Side-chain swaps in a minibinder against a Cellulomonas YCII-related domain

The starting design was an 86-residue helical minibinder that lay with its first two helices against a mostly helical face of the target, a YCII-related domain-containing protein from Cellulomonas. All structures and changes in binding were computed, and none was checked by measurement.

Target sequence: MTRVRYVVLYESGPDVLELAPVHMAAHVTHYEGFAARGLLSAIGTFEQPEVNGSMCVLTTRAAAEAFAATDPFVVHGVVRAYRVHAWSDVLA

Starting design: MLSEEQQEELEKFKVEAPYIIALLKYGIKDEDLFDVLIDIAVKHLAEVSDEVMEYFLDKLVEEHPEFEEHKEKIKKKVKEEKAKNQ

Modelled complex:
């Protein structure tokens, strides 16, 4: 059966290589908090993430929007933009 | 009221204040997300002294009265979080 997941696509900001190490500890606290509650099922970077960005997968649209809007990486400009898409997982 | 050392602690913490405020705002508006968002905010608040944490929460409530009813729960959770980290 199909399971809908909510994919957050991050676009890296112009200073991602400089800023990501600065805010990484807060970012880890953020995503570990969502993962511990079962709300975040995947998080990672694409190859060449300064160009291709990164992706997070959440269980509901509300969780995905809150995750991105409150992420230290978004708030501090490590990520310059994000998009949330519902994604139908046909192998779930 | 805050010592010079505590004021320096608060100044460093202010860099993180906007996202803590965002966490709290989302948390009080969405009961399904309340626990996760507040618990993340609590982890950050637990990294400063109790005096600085209480000062920050008092100022937050002055500016955002909608947080008043949650202030004591947040304080309790911060103190519990600090006890876990000993």
């Amino acid at each position: 059966m199909t399971r809908v997941r909510y994919v957050v696509l991050y676009e890296s900001g112009p200073d991602v290589l400089e800023l990501a190490p600065v805010h990484m500890a807060a970012h880890v606290t953020h995503y570990e908090g969502f993962a511990a509650r079962g709300l975040l099922s995947a998080i990672g970077t694409f190859e060449q993430p300064e160009v291709n960005g990164s992706m997070c997968v959440l269980t509901t649209r509300a969780a995905a929007e809150a995750f991105a809007a409150t992420d230290p990486f978004v708030v501090h400009g490590v990520v310059r933009a994000y998009r949330v898409h519902a994604w139908s997982d046909v192998l779930a | 009221m805050l010592s010079e050392e505590q004021q320096e602690e608060l100044e460093k913490f202010k860099v993180e204040a906007p996202y803590i405020i965002a966490l709290l705002k989302y948390g009080i508006k969405d009961e399904d997300l309340f626990d996760v968002l507040i618990d993340i905010a609590v982890k950050h608040l637990a990294e400063v002294s109790d005096e600085v944490m209480e000062y920050f929460l008092d100022k937050l409530v002055e500016e955002h009265p909608e947080f008043e009813e949650h202030k004591e729960k947040i304080k309790k959770k911060v103190k519990e979080e600090k006890a876990k980290n000993q």

From the binder's first helix, Y19 rested on the target's A26 and P72, A22 and L23 on its T70, and Y26 on its A66, A69 and T70. From the second helix, V36, L37 and I40 gathered around the target's F34, while D35 and D39 formed salt bridges with its R37. The binder's L33 reached the target's A62 and A63, and K43 and H44 met its T29. Each trial altered the binder and was compared with the best design so far.

Trial 1 combined V15T, Y26F and D39Y. V15 had grazed the target's H76, Y26 had covered its A66, A69 and T70, and D39 had paired with its R37. Engineered into the starting design, the swaps loosened predicted binding and were dropped. T15 made a backbone hydrogen bond to the target's H76 and F26 kept the tyrosine's partners, while Y39 lay against the target's G33 and R37. Losing a salt bridge may have outweighed the new contacts, though no swap was tested alone.

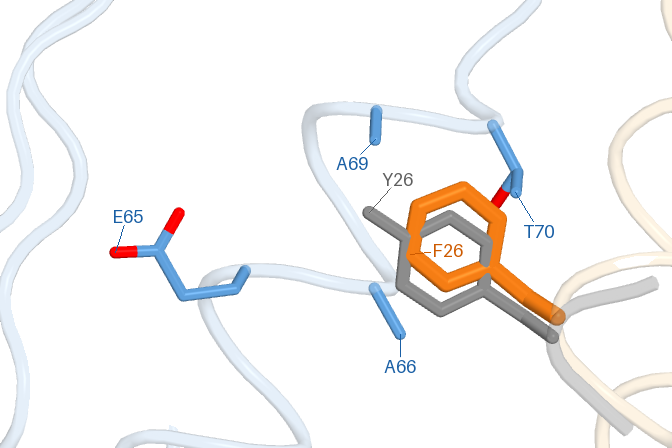
Y26F beside the target's A66, A69 and T70, with the old side chain gray, the new one orange and target residues blue. Here and below, any dashes link polar atoms that lie close in one sampled model; the text follows the consensus of the predictions, so the two can differ.

Trial 2 introduced A17E, A22K and E47K. Of the old residues, only A22, in the first helix, had a steady contact, with the target's T70. With these swaps the modelled affinity rose, and all three were kept. K22 brushed the target's A69, T70 and V75, while E17 and K47 found no lasting partner. Lysine's longer reach or the rearranged surface charge might have helped, but such light contacts did not settle the cause.

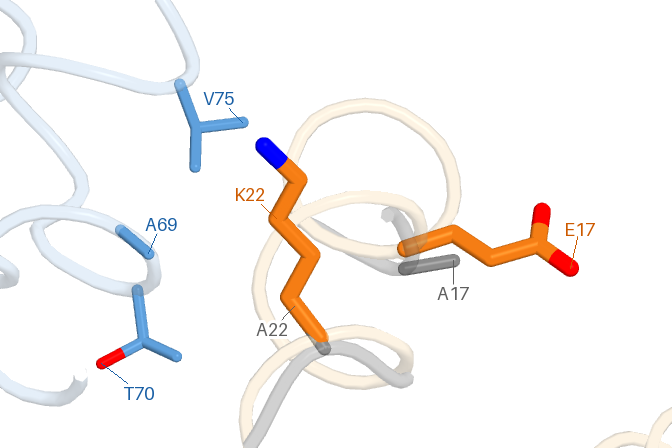
A22K and A17E, with the target's A69, T70 and V75.

Trial 3 made E16F in the first helix, where the glutamate had lightly touched the target's A26 and H76. The predicted effect on binding was unfavorable, and E16 stayed. The new ring lay against the target's T70 instead. A polar side chain probably suited a position near a target histidine better than a hydrophobic ring did.

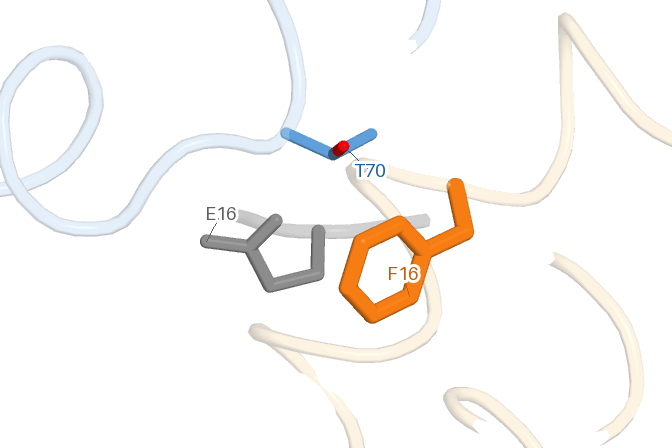
E16F and the target's T70, with the old binder laid onto the new pose.

Trial 4 made H44E in the second helix, where the histidine had leaned on the target's A26 and T29. Built into the best design so far, the swap tightened predicted binding and was carried forward. E44 only skimmed those residues, but the binder's E16 gained a hydrogen bond to the target's H23 and contact with its A26, and P18 settled against its H76. The benefit seemed indirect, perhaps because replacing the ring let the first helix seat more closely.

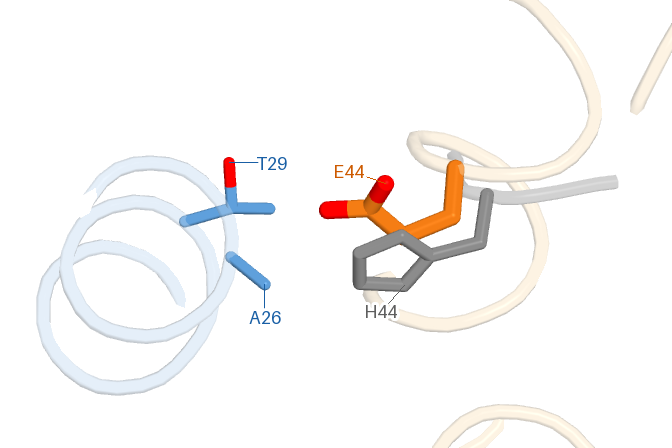
H44E beside the target's A26 and T29.

Trial 5 made Y19F. By then the tyrosine was in contact with the target's A26, H30, T70, D71 and P72, and hydrogen-bonded to that H30. The modelled affinity fell sharply, and the swap was discarded. The variant could not be placed reliably on the target. Since only a hydroxyl had been removed, this partly polar site probably needed a ring able to form a hydrogen bond.

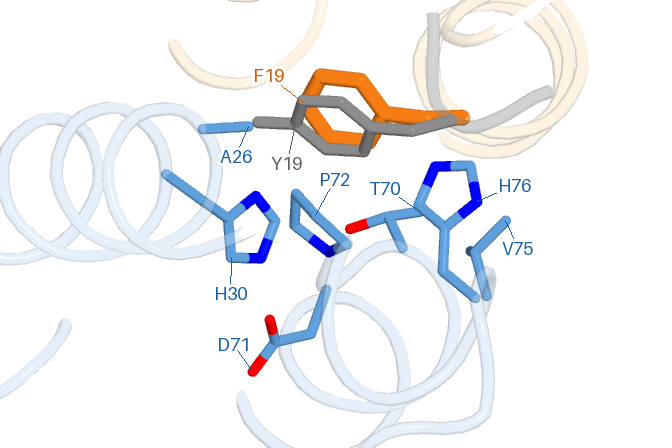
Y19F among the target's A26, H30, T70, D71 and P72.

Trial 6 joined E16M, Y19E and V36E. E16 had hydrogen-bonded to the target's H23 and H76, Y19 had occupied the site between its H30 and P72, and V36 had nestled against its F34, R37 and L39. The predicted effect was strongly unfavorable, and none was kept. No dependable binding arrangement emerged. Removing E16's carboxylate, losing the ring and placing a charge on a hydrophobic patch could each have contributed.

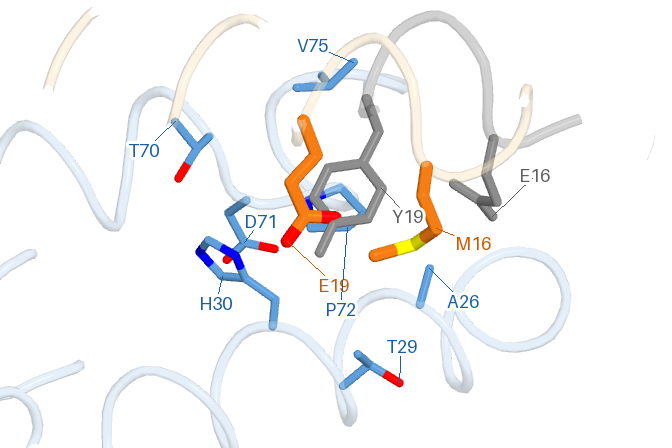
Y19E and E16M, with the target's A26, H30, T70 and P72.

Trial 7 made L23F in the first helix, where the leucine had rested on the target's T70. The swap greatly weakened predicted binding and was set aside. The model gave no trustworthy complex, suggesting that a rigid ring did not fit the space the leucine had occupied.

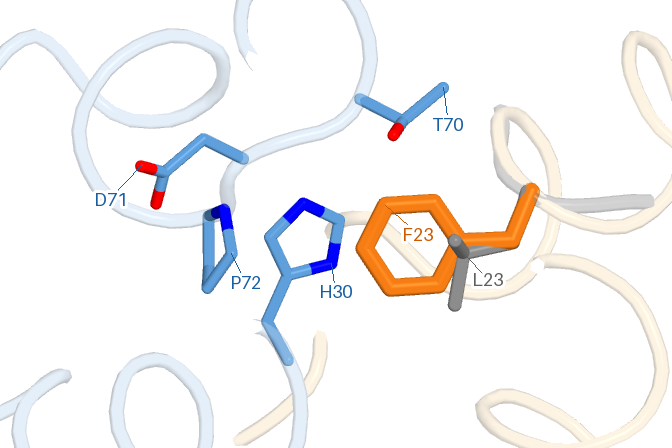
L23F near the target's H30, T70, D71 and P72, with the variant laid onto the earlier design's pose.

Trial 8 made Y19W, replacing the tyrosine that hydrogen-bonded to the target's H30 and lay among its A26, T70, D71 and P72. The computed affinity rose, and W19 joined the best design so far. The indole spread across the target's A26, T29, H30 and P72 and hydrogen-bonded to the backbone of its T70. The binder's L37 also reached that threonine, while K43 left the target's T29. Tryptophan probably offered a broader surface while retaining a hydrogen-bond donor, which phenylalanine had lacked.

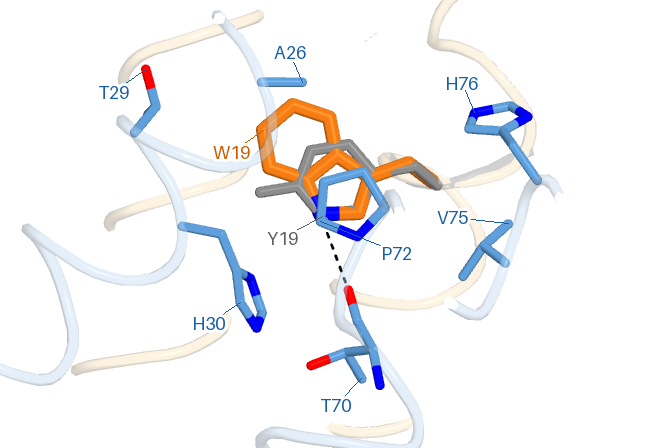
Y19W among the target's A26, T29, H30, T70 and P72.

Trial 9 combined V48A, in a loop, with E69P and K76E, in the binder's fourth helix. None of the old residues had touched the target steadily. The predicted effect on binding was favorable, and all three were retained. The new residues also stayed clear of the target, but the binder's I40 gained contact with the target's T29, and K47 hydrogen-bonded to it. Meanwhile L23 lost its firm contact with the target's T70, and L33 left its A62. A small adjustment of the binder's fold was possible, but the contacts did not show which swap mattered.

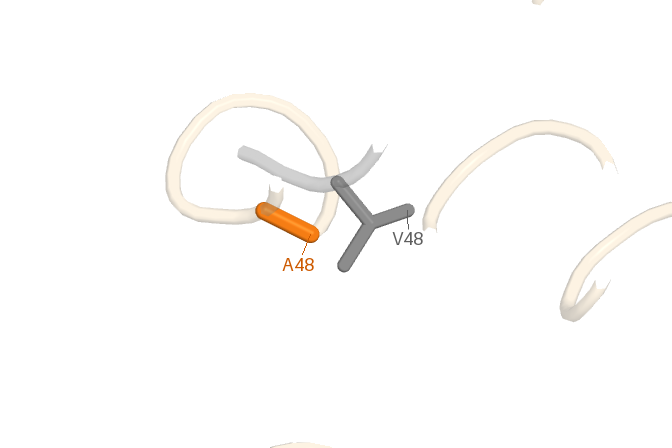
V48A, with no target residue close enough to be drawn.

Trial 10 introduced K22R, Y26L and L37V. K22 had lain along the target's T70 and V75, Y26 on its A69 and T70, and L37 between its F34 and T70. Together the swaps loosened predicted binding considerably and were dropped. R22 hydrogen-bonded to the backbone of the target's A69, and L23 regained its T70. However, L26 held only that threonine, and V37 scarcely reached the target's F34. Shrinking two side chains may have cost more packing than the new contacts repaid.

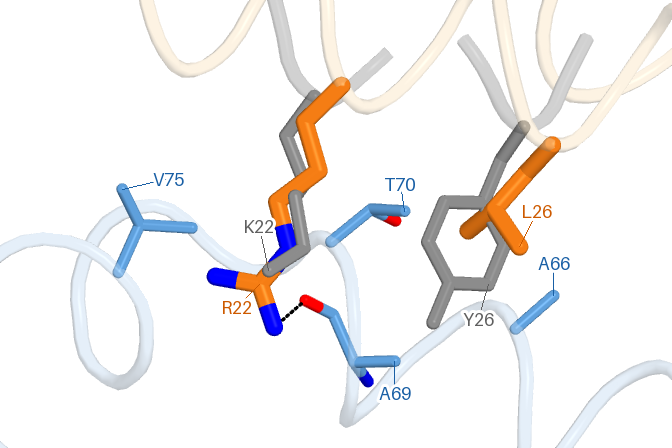
K22R and Y26L beside the target's A66, A69, T70 and V75.

Trial 11 combined E16D, K22R and D39T. E16 had hydrogen-bonded to the target's H23 and H76, K22 had contacted its T70 and V75, and D39 had paired with its R37. The modelled affinity fell steeply, and the swaps were not kept. The shorter D16 lost both hydrogen bonds, T39 offered a neutral hydrogen bond in place of the salt bridge, and I40 left the target's T29. R22 again bonded to the backbone of the target's A69. The weakened polar contacts were plausible causes, though arginine could not be cleared.

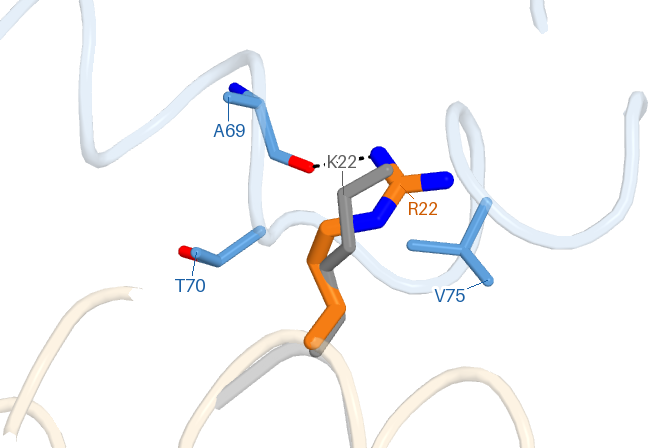
K22R beside the target's A69, T70 and V75.

Trial 12 made L23Y, at a leucine now only grazing the target's H30 and T70. The predicted effect was strongly unfavorable, and leucine stayed. As with phenylalanine, no reliable complex was found. Even with little direct contact, this position apparently had no room for an aromatic ring.

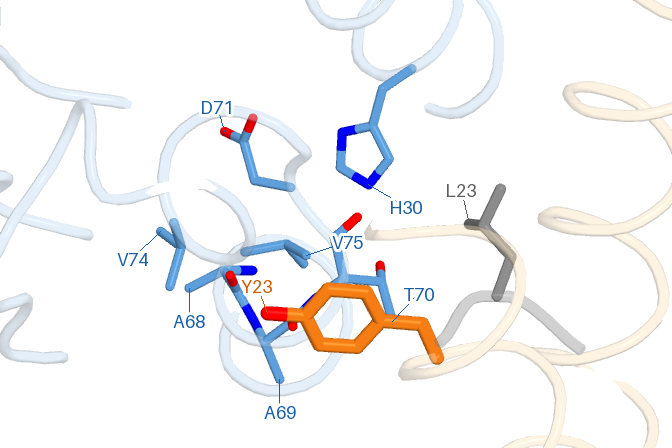
L23Y near the target's H30, A69, T70 and D71, with the variant laid onto the earlier design's pose.

Trial 13 made I40Y in the second helix, where the isoleucine had sat against the target's T29, H30, G33 and F34. The swap sharply loosened predicted binding and was discarded. The variant had no convincing placement. Glycine's lack of a side chain probably left a shallow hollow on the target helix that suited isoleucine but could not hold tyrosine.

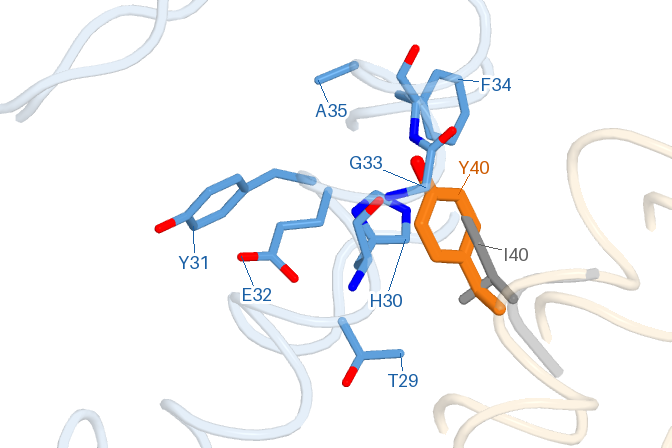
I40Y near the target's T29, H30, G33 and F34, with the variant laid onto the earlier design's pose.

Trial 14 made E44L, replacing a glutamate in faint contact with the target's A26 and T29. The computed affinity dropped far, and E44 remained. L44 found no steady partner. Although Y26 regained the target's A66, E16 lost its hold on the target's H23, A26 and H76. As in trial 4, position 44 seemed to influence how the first helix sat, with glutamate serving better than histidine or leucine for reasons its own contacts did not reveal.

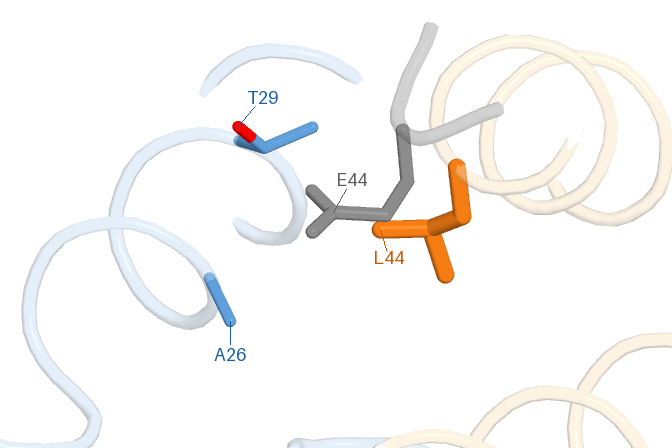
E44L beside the target's A26 and T29.

Trial 15 made K22H, where the lysine had stretched across the target's T70 and V75. The predicted effect was markedly unfavorable, and lysine stayed. H22 touched only the target's V75. The shorter, stiffer and largely uncharged histidine probably could not span both residues as lysine's flexible chain had.

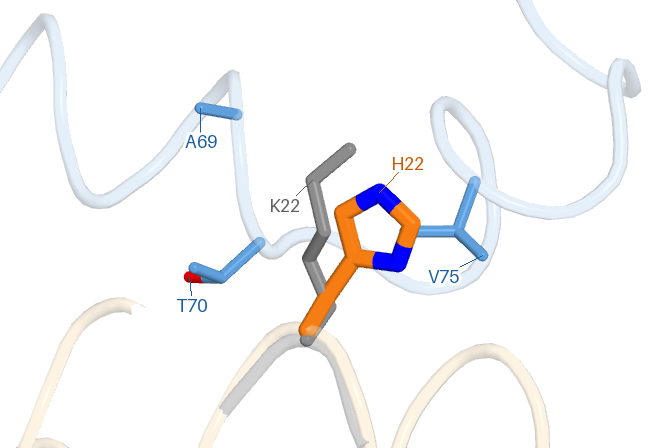
K22H beside the target's A69, T70 and V75.

Trial 16 joined P18N, L23T and V36W. P18 had rested on the target's H76, L23 had brushed its H30 and T70, and V36 had fitted against its F34, R37 and L39. The swaps weakened predicted binding greatly and were dropped. The complex could not be modelled with confidence. Tryptophan may have crowded the valine's site, but the two new polar residues could also have been responsible.

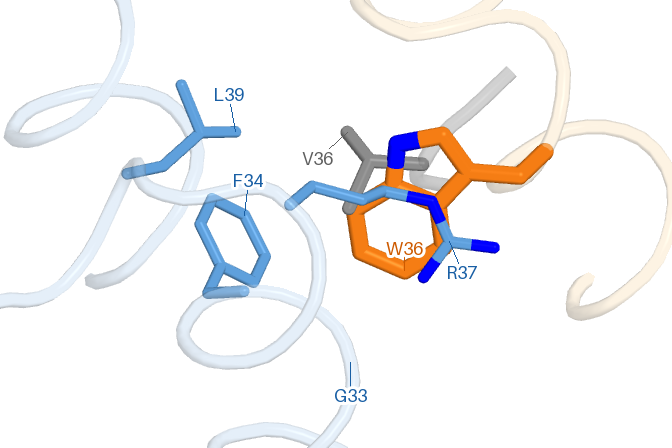
V36W beside the target's G33, F34, R37 and L39.

Trial 17 made Y26S in the first helix, where the ring had covered the target's A69 and T70. The modelled affinity fell heavily, and the swap was not kept. The binder shifted, leaving S26 just within reach of the target's A62 and A66. L23 and L33 picked up contacts, but E16 lost the target's H23, A26 and H76. The broad ring had probably braced the helix against these small target side chains in a way serine could not.

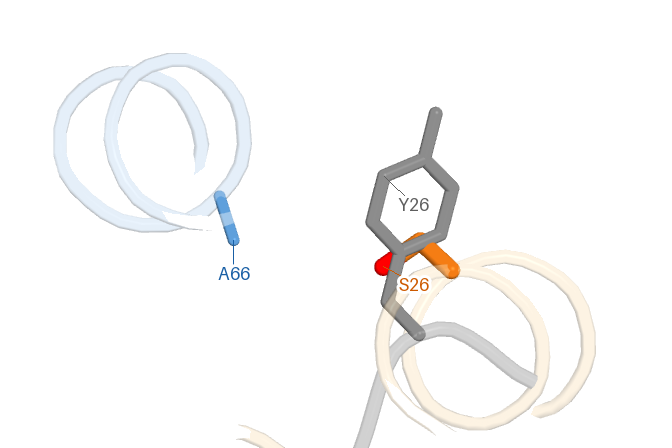
Y26S and the target's A66, with the old binder laid onto the new pose.

Trial 18 combined E16A, Y26S and E44D. E16 had bonded to the target's H23 and H76, Y26 had lain on its A69 and T70, and E44 had skimmed its A26 and T29. The predicted effect was strongly unfavorable, and all three were dropped. The binder moved again, with A16 grazing the target's T70 and neither S26 nor D44 holding a contact. W19 slid from the target's A26 and T29 to its E65 and A66. Y26S alone had already displaced the binder, so the share of the other swaps was uncertain.

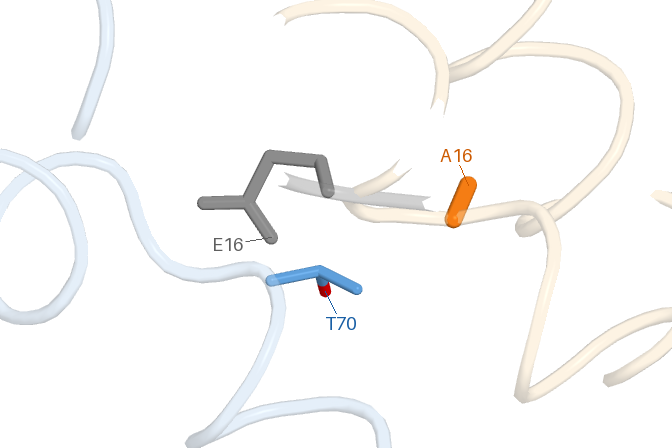
E16A and the target's T70, with the old binder laid onto the new pose.

The best design overall came from trial 9 and carried A17E, Y19W, A22K, H44E, E47K, V48A, E69P and K76E. It was predicted to bind far better than the starting design, with a confidently modelled interface.

Final design: MLSEEQQEELEKFKVEEPWIIKLLKYGIKDEDLFDVLIDIAVKELAKASDEVMEYFLDKLVEEHPEFEPHKEKIKEKVKEEKAKNQ

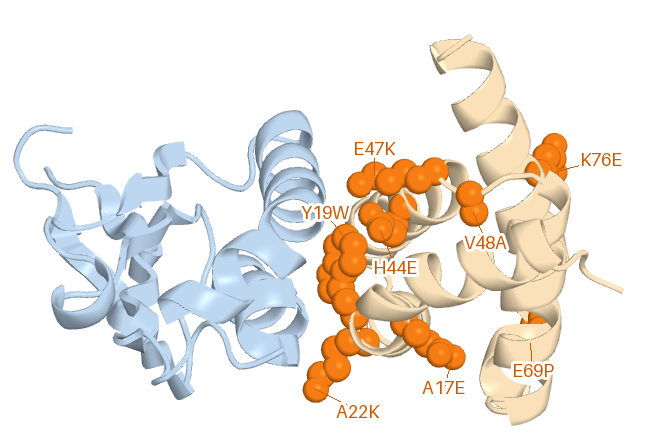
The final complex, with the target pale blue, the binder pale orange and the side chains that differ from the start as orange spheres.

On the binder's first helix, the predictions favored a large aromatic hydrogen-bond donor at position 19, best met by tryptophan between the target's A26, T29, H30 and P72, bonded to the backbone of its T70. They also favored glutamate at 16 for the target's H23 and H76, lysine at 22 across its T70 and V75, and tyrosine at 26 over its A69 and T70.

On the second helix, the favored design held aliphatic V36, L37 and I40 around the target's F34, an acidic D39 against its R37, K47 bonded to its T29, and glutamate at 44. Positions 36, 37 and 39 were changed only in combinations, so their preferences were less certain. The predictions argued against aromatic rings at binder positions 23 and 40, phenylalanine at 16 or 19, histidine at 22, serine at 26, and leucine or histidine at 44.